# A nanobody against a MazF family transcriptional regulator

The surface this nanobody covers on its target, a MazF family transcriptional regulator from Pseudomonadota, combines largely hydrophobic strands with loops rich in charged residues. Every structure and outcome here is computed, and none has been confirmed by experiment.

Target sequence: MERLIRGGIHLARLDPAKGAEIGKLRPVALLSAPEILEIDSPLLFVCPLSSRSEPRYASLHVPLSPRDDLKAESFALVEHCRAISRTRLCGPPIARLTESEIEVVLHRLMRLVGL

Starting nanobody: QVQLVESGGALVQPGGSLRLSCAASGFTLPIDSTRWYRQAPGKEREWVAAIFFTMGIITYEDSVKGRFTISRDDARNTVYLQMNSLKPEDTAVYYCAADERPPTPRVIDVDDYDHWGQGTQVTVSS

Backbone model:
């Protein structure tokens, strides 16, 4: 099993989804703290990615330039951050967020929850 | 009518090769991704490989990486799975699935845009 690293981007199965939840098989960025990843927690905190950014939520979408196996501009959808079981991850890491991108995602998540 | 049709499954000897096809028809919206899954007798369906067209992601499950390759032919609306160095544990029904890009950026019921083929049997036996 490859080591999970904060900012690592992996495919995840997000189905079933209900209502406005984001589903399907799609890339997610790992946001769990490194200490949580080191203890092999069965739950991971993640941020789904999308190829599209919606104007209504643009302030919560963090643009990601192409890198590694992520070949086109993508967006981290901060309003869709959630916990998932680590068994939902599929395949090897695709790419990784930069440290500055991790900081931006976390800052926007703090704004989402009113901090 | 939206349709995905897999073809190319066959009986082969270990070490052999096959190319599976996933032909798409009837889609009125762009396809965001095509994914390959397989299901062996008595086991749960497992993900094998995926191609995400807009994000440019091509990725594989660890046990097939280096042996299987996804490619596409846009003119024929077809995605291929080239399977080399086949092993008995690759024996399964192989399914392709595709999801359409929703007509609005935010769609509540994503299952209406996720489509599956009926499968093609791959058997690797000596």
């Amino acid at each position: 099993m490859e080591r999970l690293i904060r900012g690592g981007i992996h495919l995840a199965r997000l189905d079933p989804a209900k209502g406005a939840e984001i589903g399907k098989l799609r890339p997610v960025a790992l946001l769990s703290a490194p200490e949580i990843l080191e203890i092999d927690s069965p739950l991971l905190f993640v941020c789904p990615l999308s190829s599209r950014s919606e104007p209504r939520y643009a302030s919560l979408h963090v643009p990601l330039s192409p890198r590694d196996d992520l070949k086109a501009e993508s967006f981290a959808l901060v309003e869709h951050c959630r916990a998932i079981s680590r068994t939902r991850l599929c395949g090897p890491p695709i790419a990784r967020l930069t440290e500055s991108e991790i900081e931006v995602v976390l800052h926007r998540l703090m704004r989402l929850v009113g901090l | 009518q939206v349709q995905l049709v897999e073809s190319g499954g066959a009986l082969v000897q270990p070490g052999g090769s096959l190319r599976l096809s996933c032909a798409a028809s009837g889609f009125t919206l762009p396809i965001d991704s095509t994914r390959w899954y397989r299901q062996a007798p008595g086991k749960e369906r497992e993900w094998v490989a995926a191609i995400f067209f807009t994000m440019g992601i091509i990725t594989y499950e660890d046990s097939v990486k280096g042996r299987f390759t996804i490619s596409r032919d846009d003119a024929r609306n077809t995605v291929y799975l080239q399977m080399n160095s086949l092993k008995p544990e690759d024996t399964a029904v192989y399914y392709c699935a595709a999801d359409e890009r929703p007509p609005t950026p935010r769609v509540i019921d994503v299952d209406d845009y996720d489509h599956w083929g009926q499968g093609t049997q791959v058997t690797v036996s000596s």

Numbering runs sequentially along each chain, without an antibody scheme. All mutations are in the binder, and each design is built on and compared with the template, the best design so far.

## CDR3 and CDR2 across the target's loops and strands

Suppose the binder takes R106→N in CDR3. Would that be an upgrade for binding?

Prediction: No, a downgrade. R106 lies against the target's E54 and Y57 and forms salt bridges with E54 and E79. With asparagine, the binder cannot be placed reliably, probably because a short, neutral side chain cannot pair with those acids in the same way.

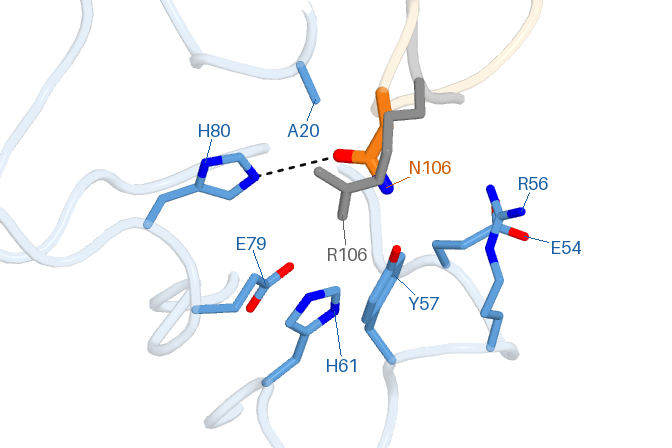
R106→N near the target's E54, Y57 and E79, with the old side chain gray, the new one orange and target residues blue. Only one of the repeated predictions is pictured each time, with dashes for its possible hydrogen bonds; a bond that most other predictions lack is treated as absent in the text.

Is it correct to say that A50→P + F52→V, both in CDR2, outperforms the template?

Prediction: No, it underperforms by a wide margin. A50 only grazes the target's L11 and L25, while F52 rests on L11, L25 and R26. No dependable complex emerges. Proline may distort the backbone and valine may leave a gap, but this design cannot separate their effects.

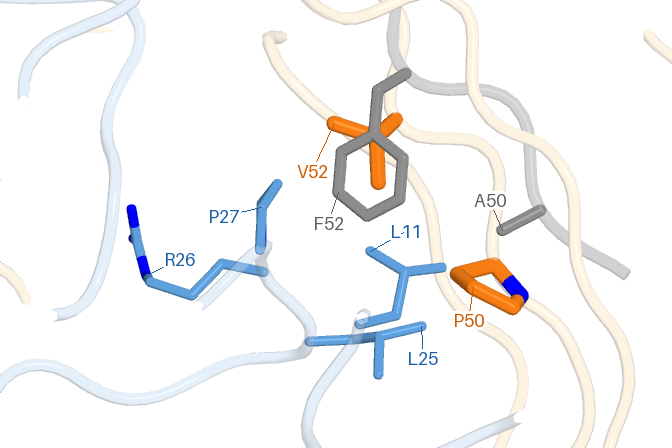
A50→P + F52→V beside the target's L11, L25, R26 and P27.

## CDR3 beside target R52 and G19

Does R101→Q weaken binding?

Prediction: No, it strengthens it. R101 presses against the target's R52, bringing positive charges close together. Glutamine keeps the packing without the charge, which likely relieves repulsion. This design becomes the template.

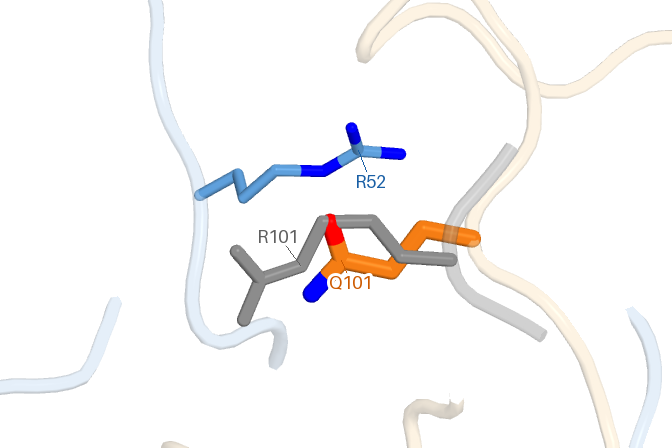
R101→Q beside the target's R52.

Would V107→G make the binder better?

Prediction: Probably not; it looks about the same. V107 brushes the target's G19 and E21, and glycine makes no lasting contact, suggesting that this valine contributes little. Elsewhere, binder D62 comes near the similarly charged target E2. The template keeps valine.

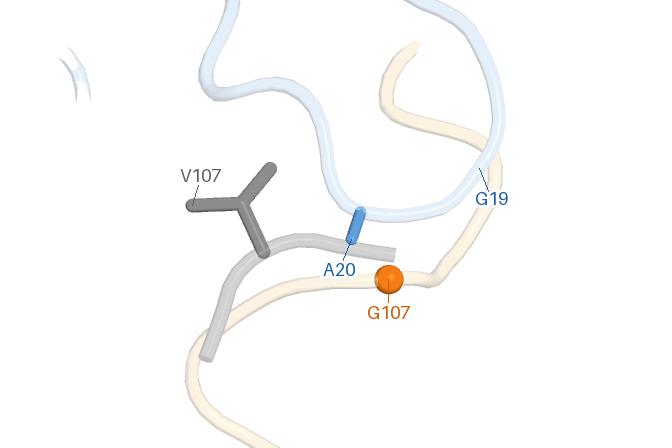
V107→G near the target's G19 and A20, with the old binder laid onto the new pose.

Suppose I108→L is swapped in. Would that be an upgrade?

Prediction: No, a downgrade. I108 skims the target's G19, whereas leucine settles against both G19 and A20. The added packing does not explain the loss.

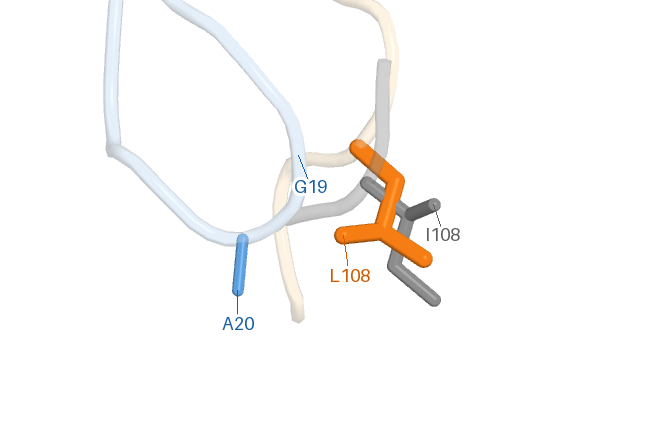
I108→L beside the target's G19 and A20.

## The three CDRs around target G19 to P27

Is it correct to say that D32→W + V107→N outperforms the template?

Prediction: No, it falls far short. D32, in CDR1, forms a salt bridge with the target's K24, while V107 only lightly meets target G19 and E21. The mutated binder's position is uncertain. Trading a charge pair for a bulky ring is a plausible cause, although the asparagine may contribute too.

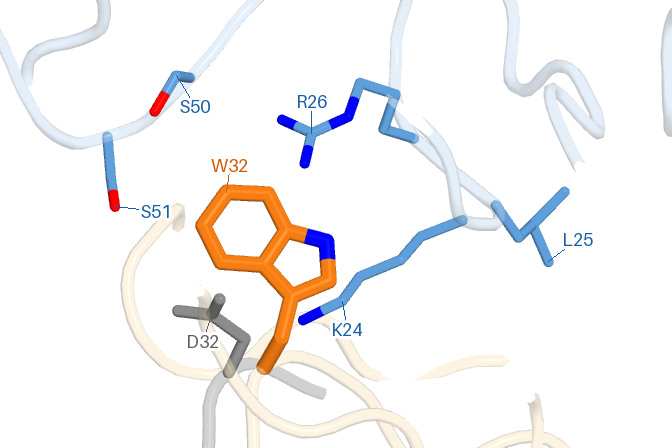
D32→W near the target's K24, L25, R26, S50 and S51.

Does I57→Y + P102→E weaken binding?

Prediction: Yes, greatly. I57, in CDR2, nestles against the target's hydrophobic P27, L70 and I94, and the backbone of P102, in CDR3, hydrogen-bonds to target R52. The design has no convincing bound arrangement. Tyrosine could crowd the patch, or losing proline could loosen CDR3; neither mutation can be singled out.

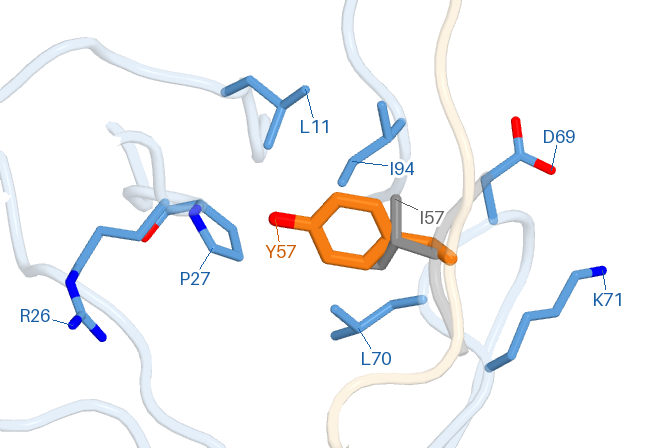
I57→Y among the target's P27, L70 and I94.

Would D109→L in CDR3 make the binder better?

Prediction: Probably not; it looks worse. D109 makes glancing contact with the target's G19, and leucine finds no steady partner. So small a change in contacts leaves the cause unclear, though aspartate may suit the loop's shape or exposure to water better.

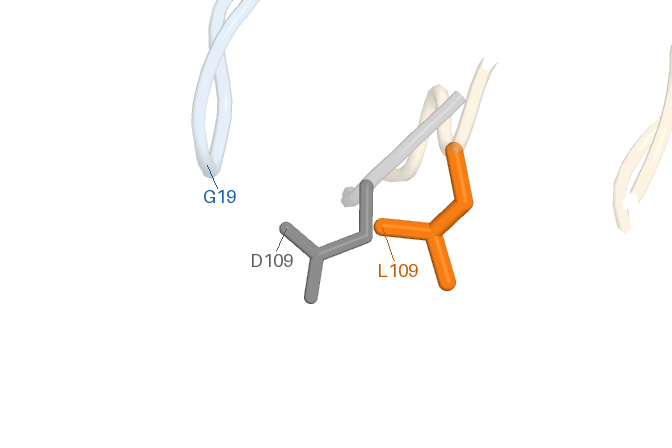
D109→L beside the target's G19.

Suppose CDR2 takes F52→L alone. Would that be an upgrade?

Prediction: No, a large downgrade. The phenylalanine ring spans the target's L11, L25 and R26, and with leucine the binder has no trustworthy placement. Being hydrophobic is apparently not enough here. A need for a broad, flat side chain would also fit the earlier design containing valine.

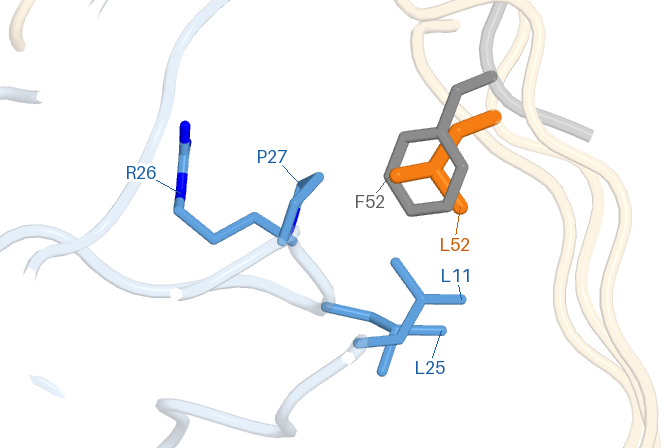
F52→L beside the target's L11, L25, R26 and P27.

Is it correct to say that R35→W in CDR1 outperforms the template?

Prediction: No, it underperforms badly. R35 leans on the target's L25, a reminder that arginine can offer packing as well as charge. Tryptophan leaves the complex poorly defined, perhaps because its rigid rings cannot fit where the flexible chain does.

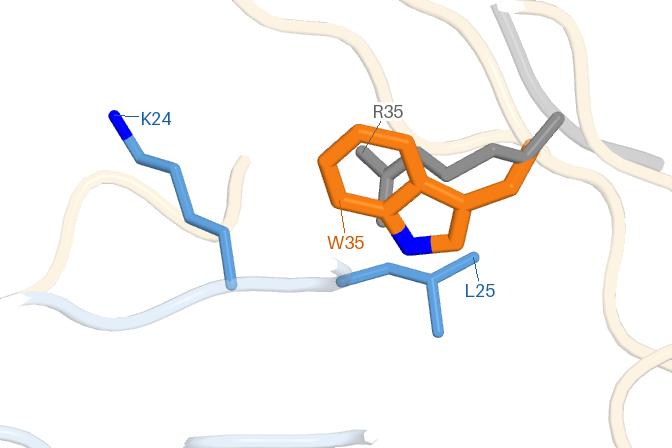
R35→W near the target's K24 and L25.

## CDR2 and CDR3 along target S50 to E54

Does T54→F in CDR2 weaken binding?

Prediction: No, it strengthens it. T54 sits against the target's S51, while phenylalanine only brushes target S51 and A72. Binder Q101, meanwhile, gains a hydrogen bond to S51. The ring's own contacts hardly explain the gain, which may come from a small adjustment of its surroundings. The template now carries T54→F + R101→Q.

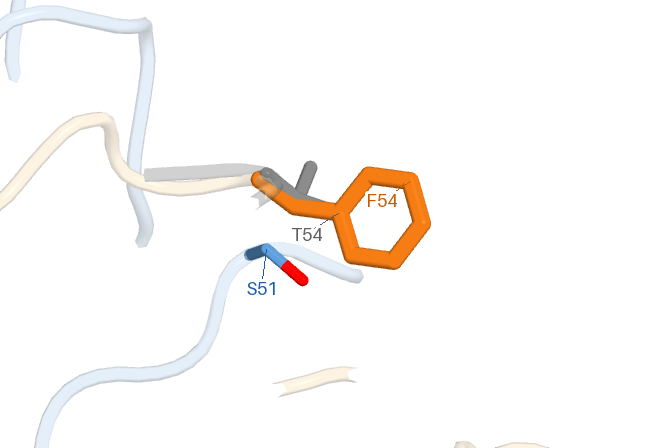
T54→F beside the target's S51.

Would M55→I in CDR2 make the binder better?

Prediction: Probably not; it looks far worse. M55 fits among the target's P27, S50, S51, L70 and S74, and its backbone hydrogen-bonds with the backbone of K71 and A72. With isoleucine, no reliable binding mode appears. A shorter side chain that branches next to the backbone may disturb both the packing and those bonds.

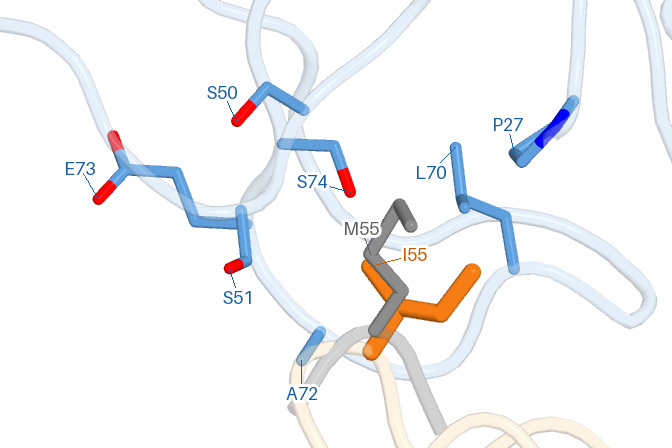
M55→I near the target's P27, S50, S51, L70 and S74, with the variant laid onto the earlier design's pose.

Suppose T104→D goes into CDR3. Would that be an upgrade?

Prediction: No, a steep downgrade. T104 only just reaches the target's R52, yet aspartate leaves the binder's placement in doubt. That light contact does not explain the size of the loss. One possibility is that the new negative charge repels the nearby target E54.

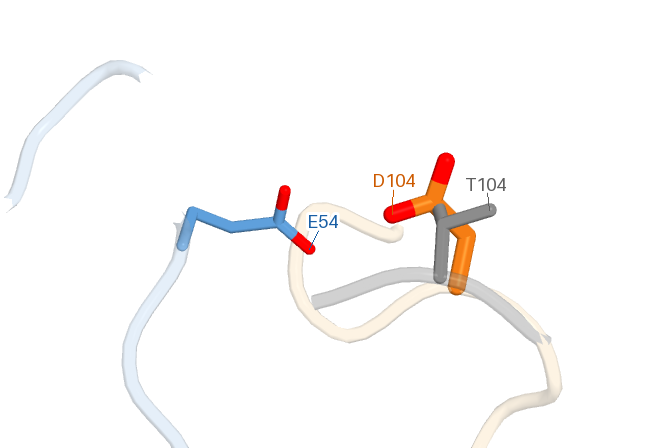
T104→D near the target's E54.

## CDR3 facing target K24, R26 and R52

Is it correct to say that Q101→L + V110→E outperforms the template?

Prediction: Yes, it outperforms it. Leucine stays against the target's R52 but gives up glutamine's hydrogen bond to target S51. E110 retains valine's packing against target K24, adds salt bridges with K24 and R26, and hydrogen-bonds to the backbone of G23.

Elsewhere, the backbone of binder E100 gains a hydrogen bond to target K24, binder R106 gains one to target H80, and binder I108 meets target A20. The new charge pairs are a plausible source of the gain, but neither mutation is tested alone. Both pass into the template.

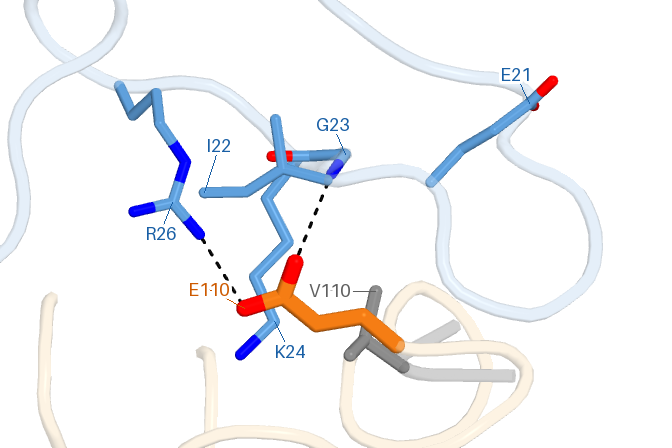
V110→E beside the target's G23, K24 and R26.

Does E110→R weaken binding?

Prediction: Yes, it does. Glutamate's salt bridges and hydrogen bond disappear, and arginine puts a positive charge near the target's R26. Binder V107 gains contact with target A20, but binder F52 and P105 lose their packing against target R26 and R52, respectively, and binder R106 loses its salt bridge with target E54. Reversing the charge seems to unsettle the wider interface, and the template keeps glutamate.

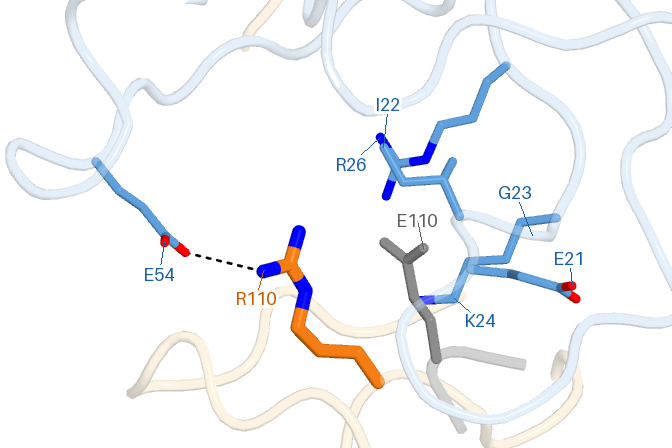
E110→R with the target's G23, K24, R26 and E54.

## The whole interface

The best design carries T54→F + R101→L + V110→E relative to the start. It is predicted to bind far better than the starting nanobody, and its interface is modelled with confidence.

Final nanobody: QVQLVESGGALVQPGGSLRLSCAASGFTLPIDSTRWYRQAPGKEREWVAAIFFFMGIITYEDSVKGRFTISRDDARNTVYLQMNSLKPEDTAVYYCAADELPPTPRVIDEDDYDHWGQGTQVTVSS

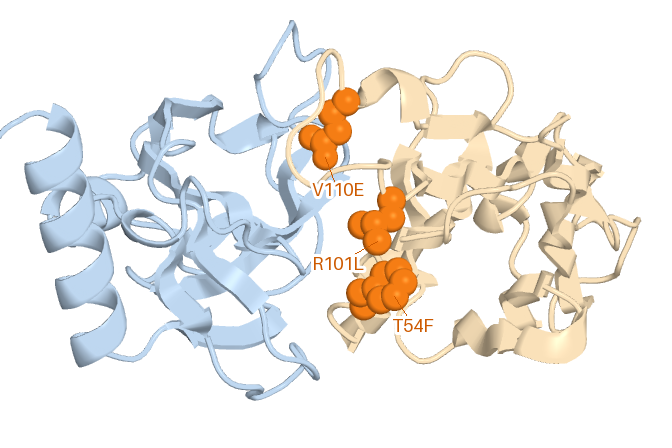
The whole final complex, with the target pale blue, the binder pale orange and the side chains that differ from the start as orange spheres.

The predictions favor a closely fitted hydrophobic center on the binder: an aromatic ring at 52 over the target's L11, L25 and R26, and a flexible methionine at 55 against target P27 and L70. Binder R35, W47, I57 and T59 extend this packing, and phenylalanine is preferred to threonine at 54.

In CDR3, they favor charges that complement the target's. That means arginine at binder position 106 for target E54 and E79, a neutral side chain at 101 beside target R52, and glutamate over arginine at 110 for target K24 and R26.

They disfavor like charges facing each other, smaller or branched replacements at binder positions 52 and 55, and tryptophan at 35. Light contact is no guarantee that a position is free to change: binder V107 tolerates glycine, but T104→D, I108→L and D109→L are all predicted to weaken binding.